Scientist: The target is a tail terminator protein from an unclassified Caudoviricetes virus. Its site combines strands and loops, and the binder is a 63-residue minibinder.

Target: MLLQDSEALYVQEIRRALADATPVATKAPTGNVPQYVRISRVGGPADYPFLDRPMLTIECWADNDAAAERLGARVRAIVWAMDGRRIGDALVSGTQETGGLTYFGDPDTPDYHRYQFTIRASIRWRSTP

Starting binder: SVTMADLQDAFNDAADALVEYRGLSQYDASQKIAKFYDKLKAKGLSVAEKVAELEKLIEKIKQ

Backbone model:
Amino acid sequence: MLLQDSEALYVQEIRRALADATPVATKAPTGNVPQYVRISRVGGPADYPFLDRPMLTIECWADNDAAAERLGARVRAIVWAMDGRRIGDALVSGTQETGGLTYFGDPDTPDYHRYQFTIRASIRWRSTP
Amino acid sequence: SVTMADLQDAFNDAADALVEYRGLSQYDASQKIAKFYDKLKAKGLSVAEKVAELEKLIEKIKQ
Repeated sequence: MLLQDSEALYVQEIRRALADATPVATKAPTGNVPQYVRISRVGGPADYPFLDRPMLTIECWADNDAAAERLGARVRAIVWAMDGRRIGDALVSGTQETGGLTYFGDPDTPDYHRYQFTIRASIRWRSTP
Repeated sequence: SVTMADLQDAFNDAADALVEYRGLSQYDASQKIAKFYDKLKAKGLSVAEKVAELEKLIEKIKQ
């Protein structure tokens, strides 16, 4: 049985809700962009074929601190708006913010600024009729 | 014949029934059905038997 992809769920909904062509993916974009969002599953074993409890880190990158913070605030709001909703085949049955929206320095990319947060999600998977 | 899709539906229907009829949050309902499902797995039940147990649970929840 194939596991449903929790990273794809958050990538797709954040991209849709931002609605401004900001790249949203599991990898950093290969070109120069003013901002982007990266979602990574960093834990949470898949316990059941119908319920998943991933730990996800959501990184919000921009070319200045204020822009990164604004992007972070927007993305955080989108993520919380998903709580309790059915989105395609997924019901987001719970959201816990395990790490708040915080600035992170990256010595490998000193001209980019990152705000990120971490959640533990609970997701029930069901095929839509 | 009873399929994995039927089992997925029964799991979700049981969680939804707890929300609707017993007032649980989506999170608590999901966790409670997951624990019930673990007991069915430990008994070694077939897919069809698991669906039947979940359907019986749904009937009880709706009472």

How do they meet?

Colleague: All structures and binding effects here are computed, not measured. Binder helices 1 and 2 rest against the target's loop residue Phe50, its strand around Ser93, and its basic patch of Arg86, Arg124 and Arg126. Each variant is compared with the reference, the best design so far.

Scientist: Is L7F enhancing, neutral or detrimental for affinity?

Colleague: Neutral, by prediction, so the reference stands. Either side chain on helix 1 offers a nonpolar surface to target Phe50, while binder Tyr37 trades that residue for target Tyr48.

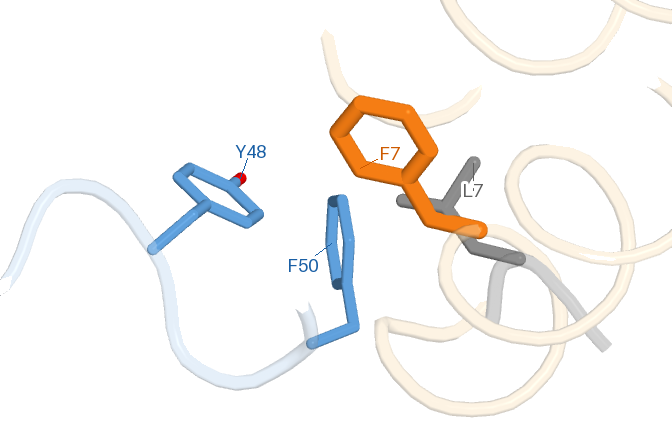
L7F beside target Tyr48 and Phe50, with the old side chain gray, the new one orange and target residues blue. Each close-up shows one of several predicted models, with close polar atoms joined by dashes; the discussion ignores those that don't recur across predictions.

Scientist: Could L7I with Y37R boost binding?

Colleague: No, predicted binding falls sharply. Both original residues touch target Phe50, so losing nonpolar cover may hurt, but the variant has no reliable placement, and neither mutation can be blamed alone.

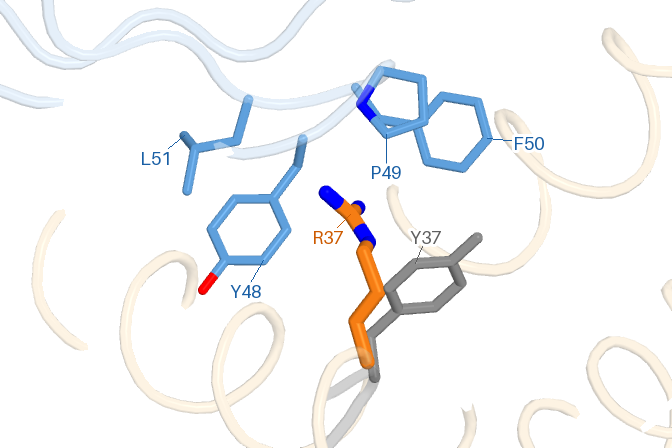
Y37R, overlaid on the earlier design's pose, near target Tyr48, Pro49, Phe50 and Leu51.

Scientist: How would binding shift with Q8M?

Colleague: It is expected to stay level. Binder Gln8 hydrogen-bonds to the backbone of target Trp125; methionine instead lies along Trp125 through Ser127 and still touches Phe50. The added packing may offset the lost bond.

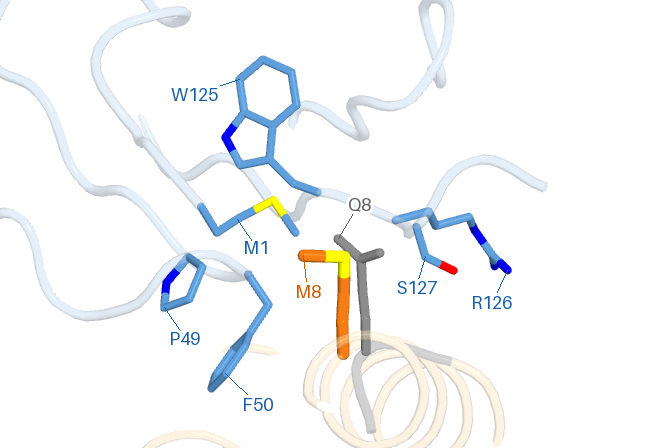
Q8M near target Phe50, Trp125, Arg126 and Ser127.

Scientist: Does Q31E with K41Q weaken the interaction?

Colleague: No, the modelled interaction tightens, and both enter the reference. On helix 2, binder Gln31 only grazes target Leu51 and Arg53, whereas glutamate forms a salt bridge with Arg53. Binder position 41 loses its faint contact with target Tyr48. The charge pair is a plausible cause, though neither mutation is tested alone.

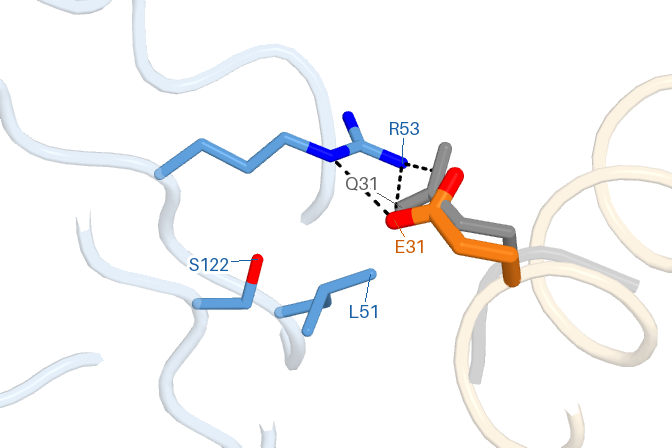
Q31E near target Leu51, Arg53 and Ser122.

Scientist: True or false: Y27Q makes a weaker binder.

Colleague: True, as predicted. This helix 2 position keeps its backbone hydrogen bond with target Ser93, but glutamine loses the ring's packing against target Ser122, which probably explains the drop.

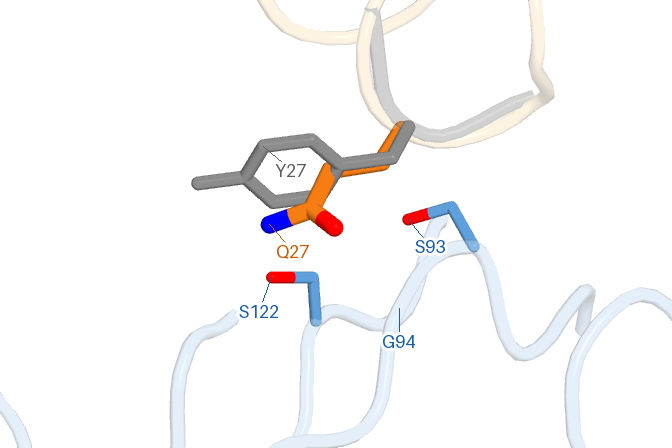
Y27Q near target Ser93, Gly94 and Ser122.

Scientist: How would you classify F11M?

Colleague: Strongly enhancing in the prediction, and it is carried forward. On helix 1, phenylalanine contacts target Phe50 and Leu51, while methionine contacts Pro49 and Phe50. Binder Met4, Leu7 and Gln8 leave target Phe50, and Gln8 gains hydrogen bonds to the target backbone at Pro49 and Ser127. A slimmer, flexible side chain may let the helix settle differently against these loops.

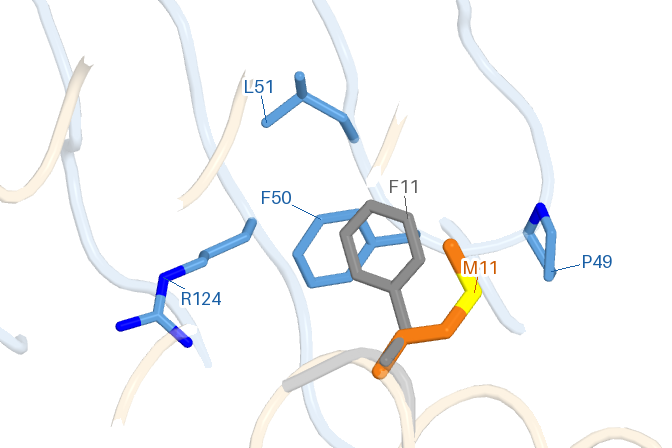
F11M near target Pro49, Phe50 and Leu51.

Scientist: Could M4E raise affinity?

Colleague: Yes, computed binding improves, giving a new reference. Early in helix 1, glutamate keeps methionine's contact with target Leu2 but releases Tyr48 and Pro49. Binder Ala34 and Tyr37 now meet target Tyr48, so the mutation may free that ring for helix 2.

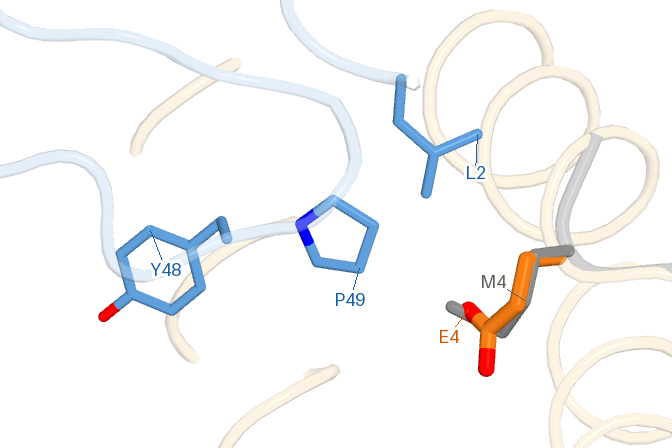
M4E near target Leu2, Tyr48 and Pro49.

Scientist: What would S30Q do to binding?

Colleague: It is predicted to weaken greatly. Binder Ser30, on helix 2, sits against target Arg124 and hydrogen-bonds to it. Glutamine bonds to target Ser93 and Ser122 instead, and binder Asp9 loses its bonds to the backbone of target Ser127 and Thr128. A short side chain seems to fit better.

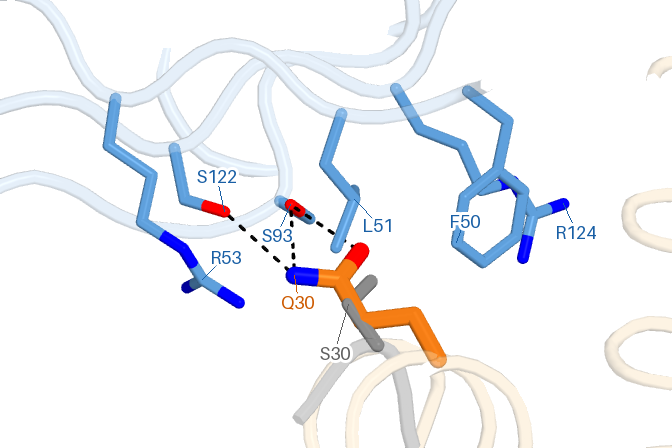
S30Q near target Leu51, Ser93, Ser122 and Arg124.

Scientist: Does Q8F loosen the interaction?

Colleague: Yes, severely in the model. Binder Gln8 now hydrogen-bonds to the target backbone at Leu2, Pro49, Trp125 and Ser127. Phenylalanine finds packing but cannot make those bonds. Methionine may be tolerated in the starting design because most of this network is absent there.

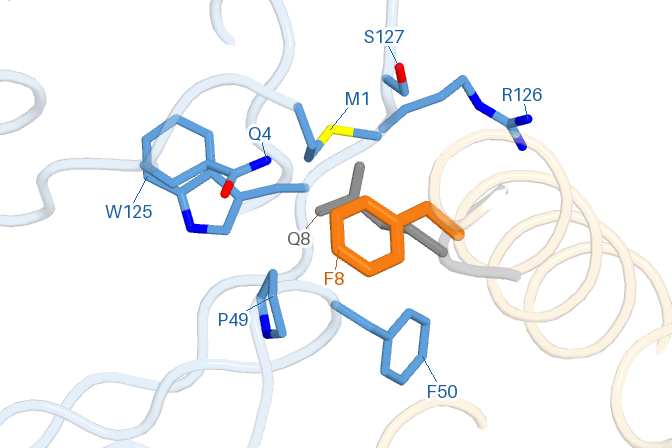
Q8F near target Met1, Pro49, Phe50, Trp125 and Ser127.

Scientist: True or false: Q8E weakens binding.

Colleague: True, and the predicted loss is large. Glutamate keeps a hydrogen bond to target Ser127 but loses those to the backbone. Despite its similar shape, it lacks the amide that donates to backbone carbonyls, which is probably what matters.

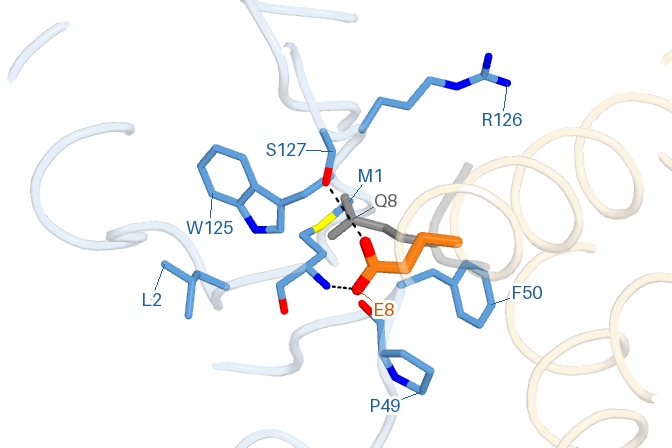
Q8E near target Leu2, Pro49, Trp125 and Ser127.

Scientist: Is N12D enhancing, neutral or detrimental?

Colleague: Detrimental, by prediction. Aspartate on helix 1 gains salt bridges with target Arg86, Arg124 and Arg126, yet gives up asparagine's contact with Phe50 and its bond to the Trp125 backbone. Binder Gln8 loses its bond there too. Charge pairing apparently cannot repay these losses.

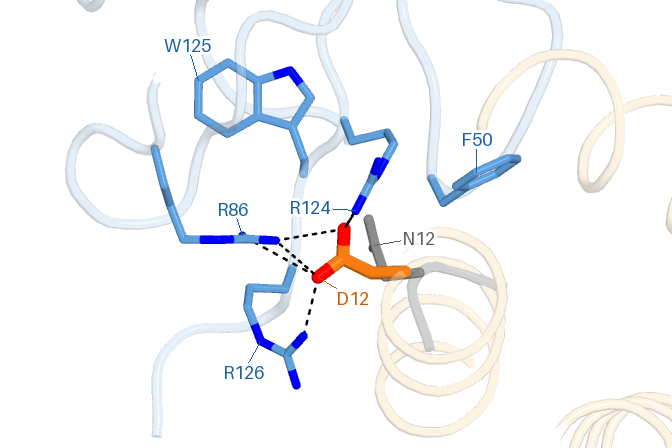
N12D near target Phe50, Arg86, Arg124, Trp125 and Arg126.

Scientist: Could E4W strengthen binding?

Colleague: No, it is expected to reduce it. Tryptophan reaches beyond target Leu2 to Tyr48 and Pro49, as methionine does, while binder Ser30 loses target Leu51. Covering that loop from here seems unhelpful.

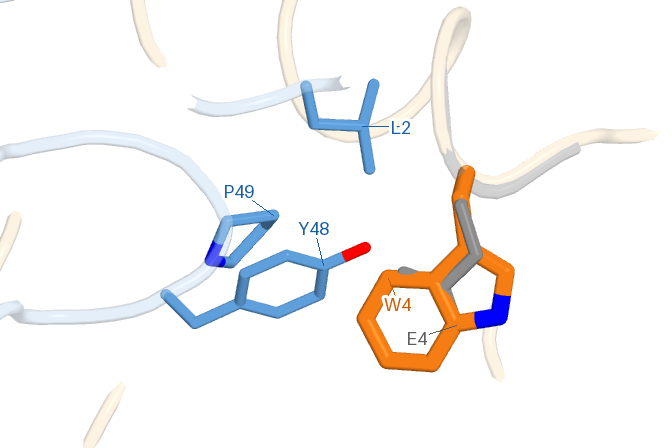
E4W near target Leu2, Tyr48 and Pro49.

Scientist: How would binding respond to Y37L?

Colleague: The prediction is weaker binding. Binder Tyr37 lies against target Tyr48 and Pro49, which leucine hardly reaches. Binder Ala34 also loses its packing on Tyr48, and binder Asp38 its hydrogen bond, suggesting that the tyrosine steadies this end of helix 2 against the loop.

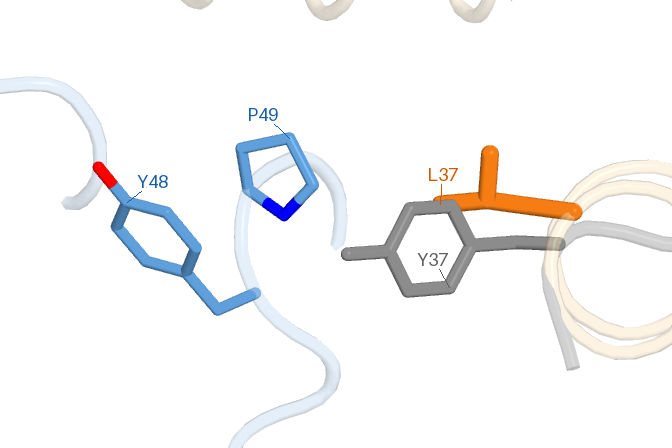
Y37L near target Tyr48 and Pro49.

Scientist: Does E4V weaken the interaction?

Colleague: Yes, in the model. Valine still touches target Leu2, but binder Gln8, Ser30 and Ala34 lose packing on the target's Tyr48 to Leu51 loop. With methionine and tryptophan also trailing glutamate, this position may prefer a polar or charged residue.

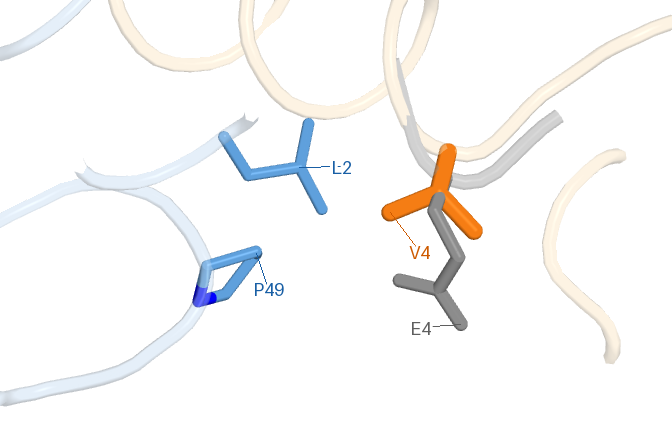
E4V near target Leu2 and Pro49.

Scientist: True or false: L7K lowers affinity.

Colleague: True, computed affinity drops steeply. Binder Leu7 only brushes target Pro49, and lysine finds no lasting partner, so direct contacts explain little. Binder Glu4 and Gln8 both lose target Leu2, so a charge may unsettle the start of helix 1.

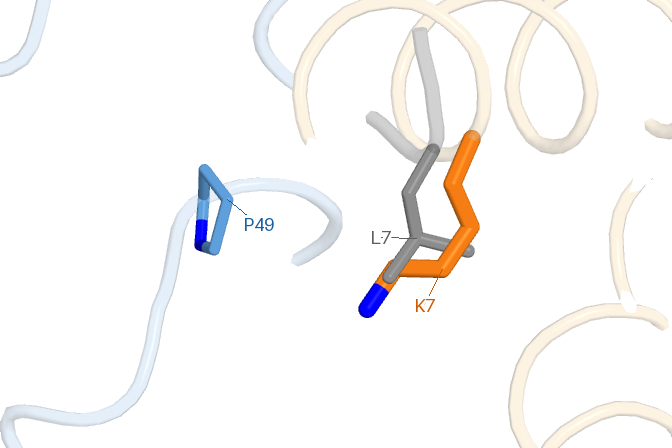
L7K near target Pro49.

Scientist: How would you classify D6E?

Colleague: As neutral in the prediction, so it is not kept. Neither acidic side chain makes a stable target contact from this helix 1 position.

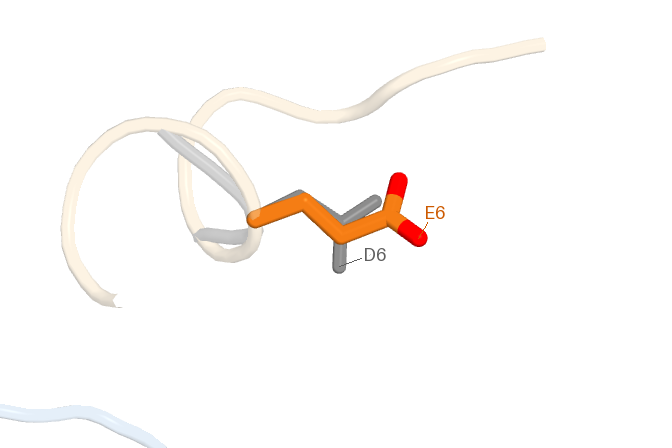
D6E, with no target residue close enough to draw.

Scientist: Could M11W boost binding?

Colleague: No, predicted binding is far weaker. Tryptophan keeps target Phe50 but exchanges Pro49 for Leu51 and Arg124, while binder Glu4 and Gln8 lose target Leu2. As with phenylalanine, a bulky ring may seat the helix less well.

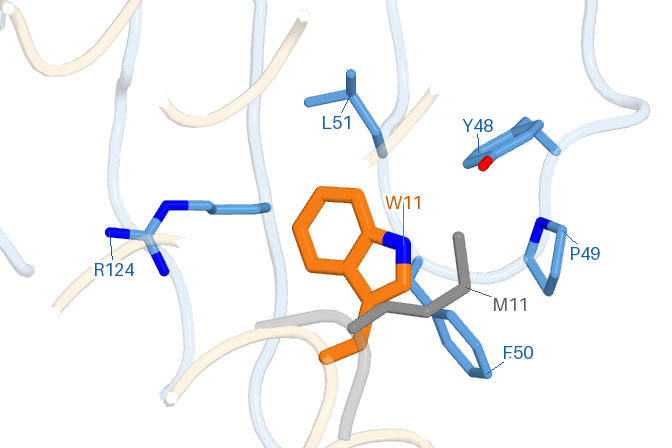
M11W near target Pro49, Phe50, Leu51 and Arg124.

Scientist: Which design is best overall?

Colleague: The one carrying M4E, F11M, Q31E and K41Q. It is predicted to bind far better than the start, with a confidently modelled interface.

Final binder: SVTEADLQDAMNDAADALVEYRGLSQYDASEKIAKFYDKLQAKGLSVAEKVAELEKLIEKIKQ

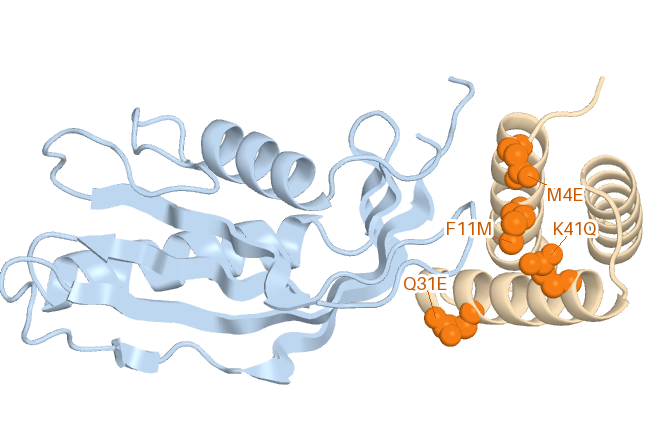
The final complex, with the target pale blue, the binder pale orange and side chains that differ from the start as orange spheres.

Scientist: What does this target want from a binder?

Colleague: On binder helix 1, the predictions favor the amides of Gln8 and Asn12 for bonding to the target backbone, flexible Met11 against target Pro49 and Phe50, and Glu4 beside target Leu2. On helix 2, they favor small, polar Ser30 at target Arg124, aromatic Tyr27 on target Ser122, and aromatic Tyr37 on target Tyr48 and Pro49. Binder Glu31 opposite target Arg53 probably helps too.

In the binder, they disfavor large rings at 8 and 11, acids replacing the amides at 8 and 12, hydrophobic residues at 4, lysine at 7 and a longer side chain at 30. Extra packing or salt bridges are not expected to help when they cost hydrogen bonds to the target's backbone.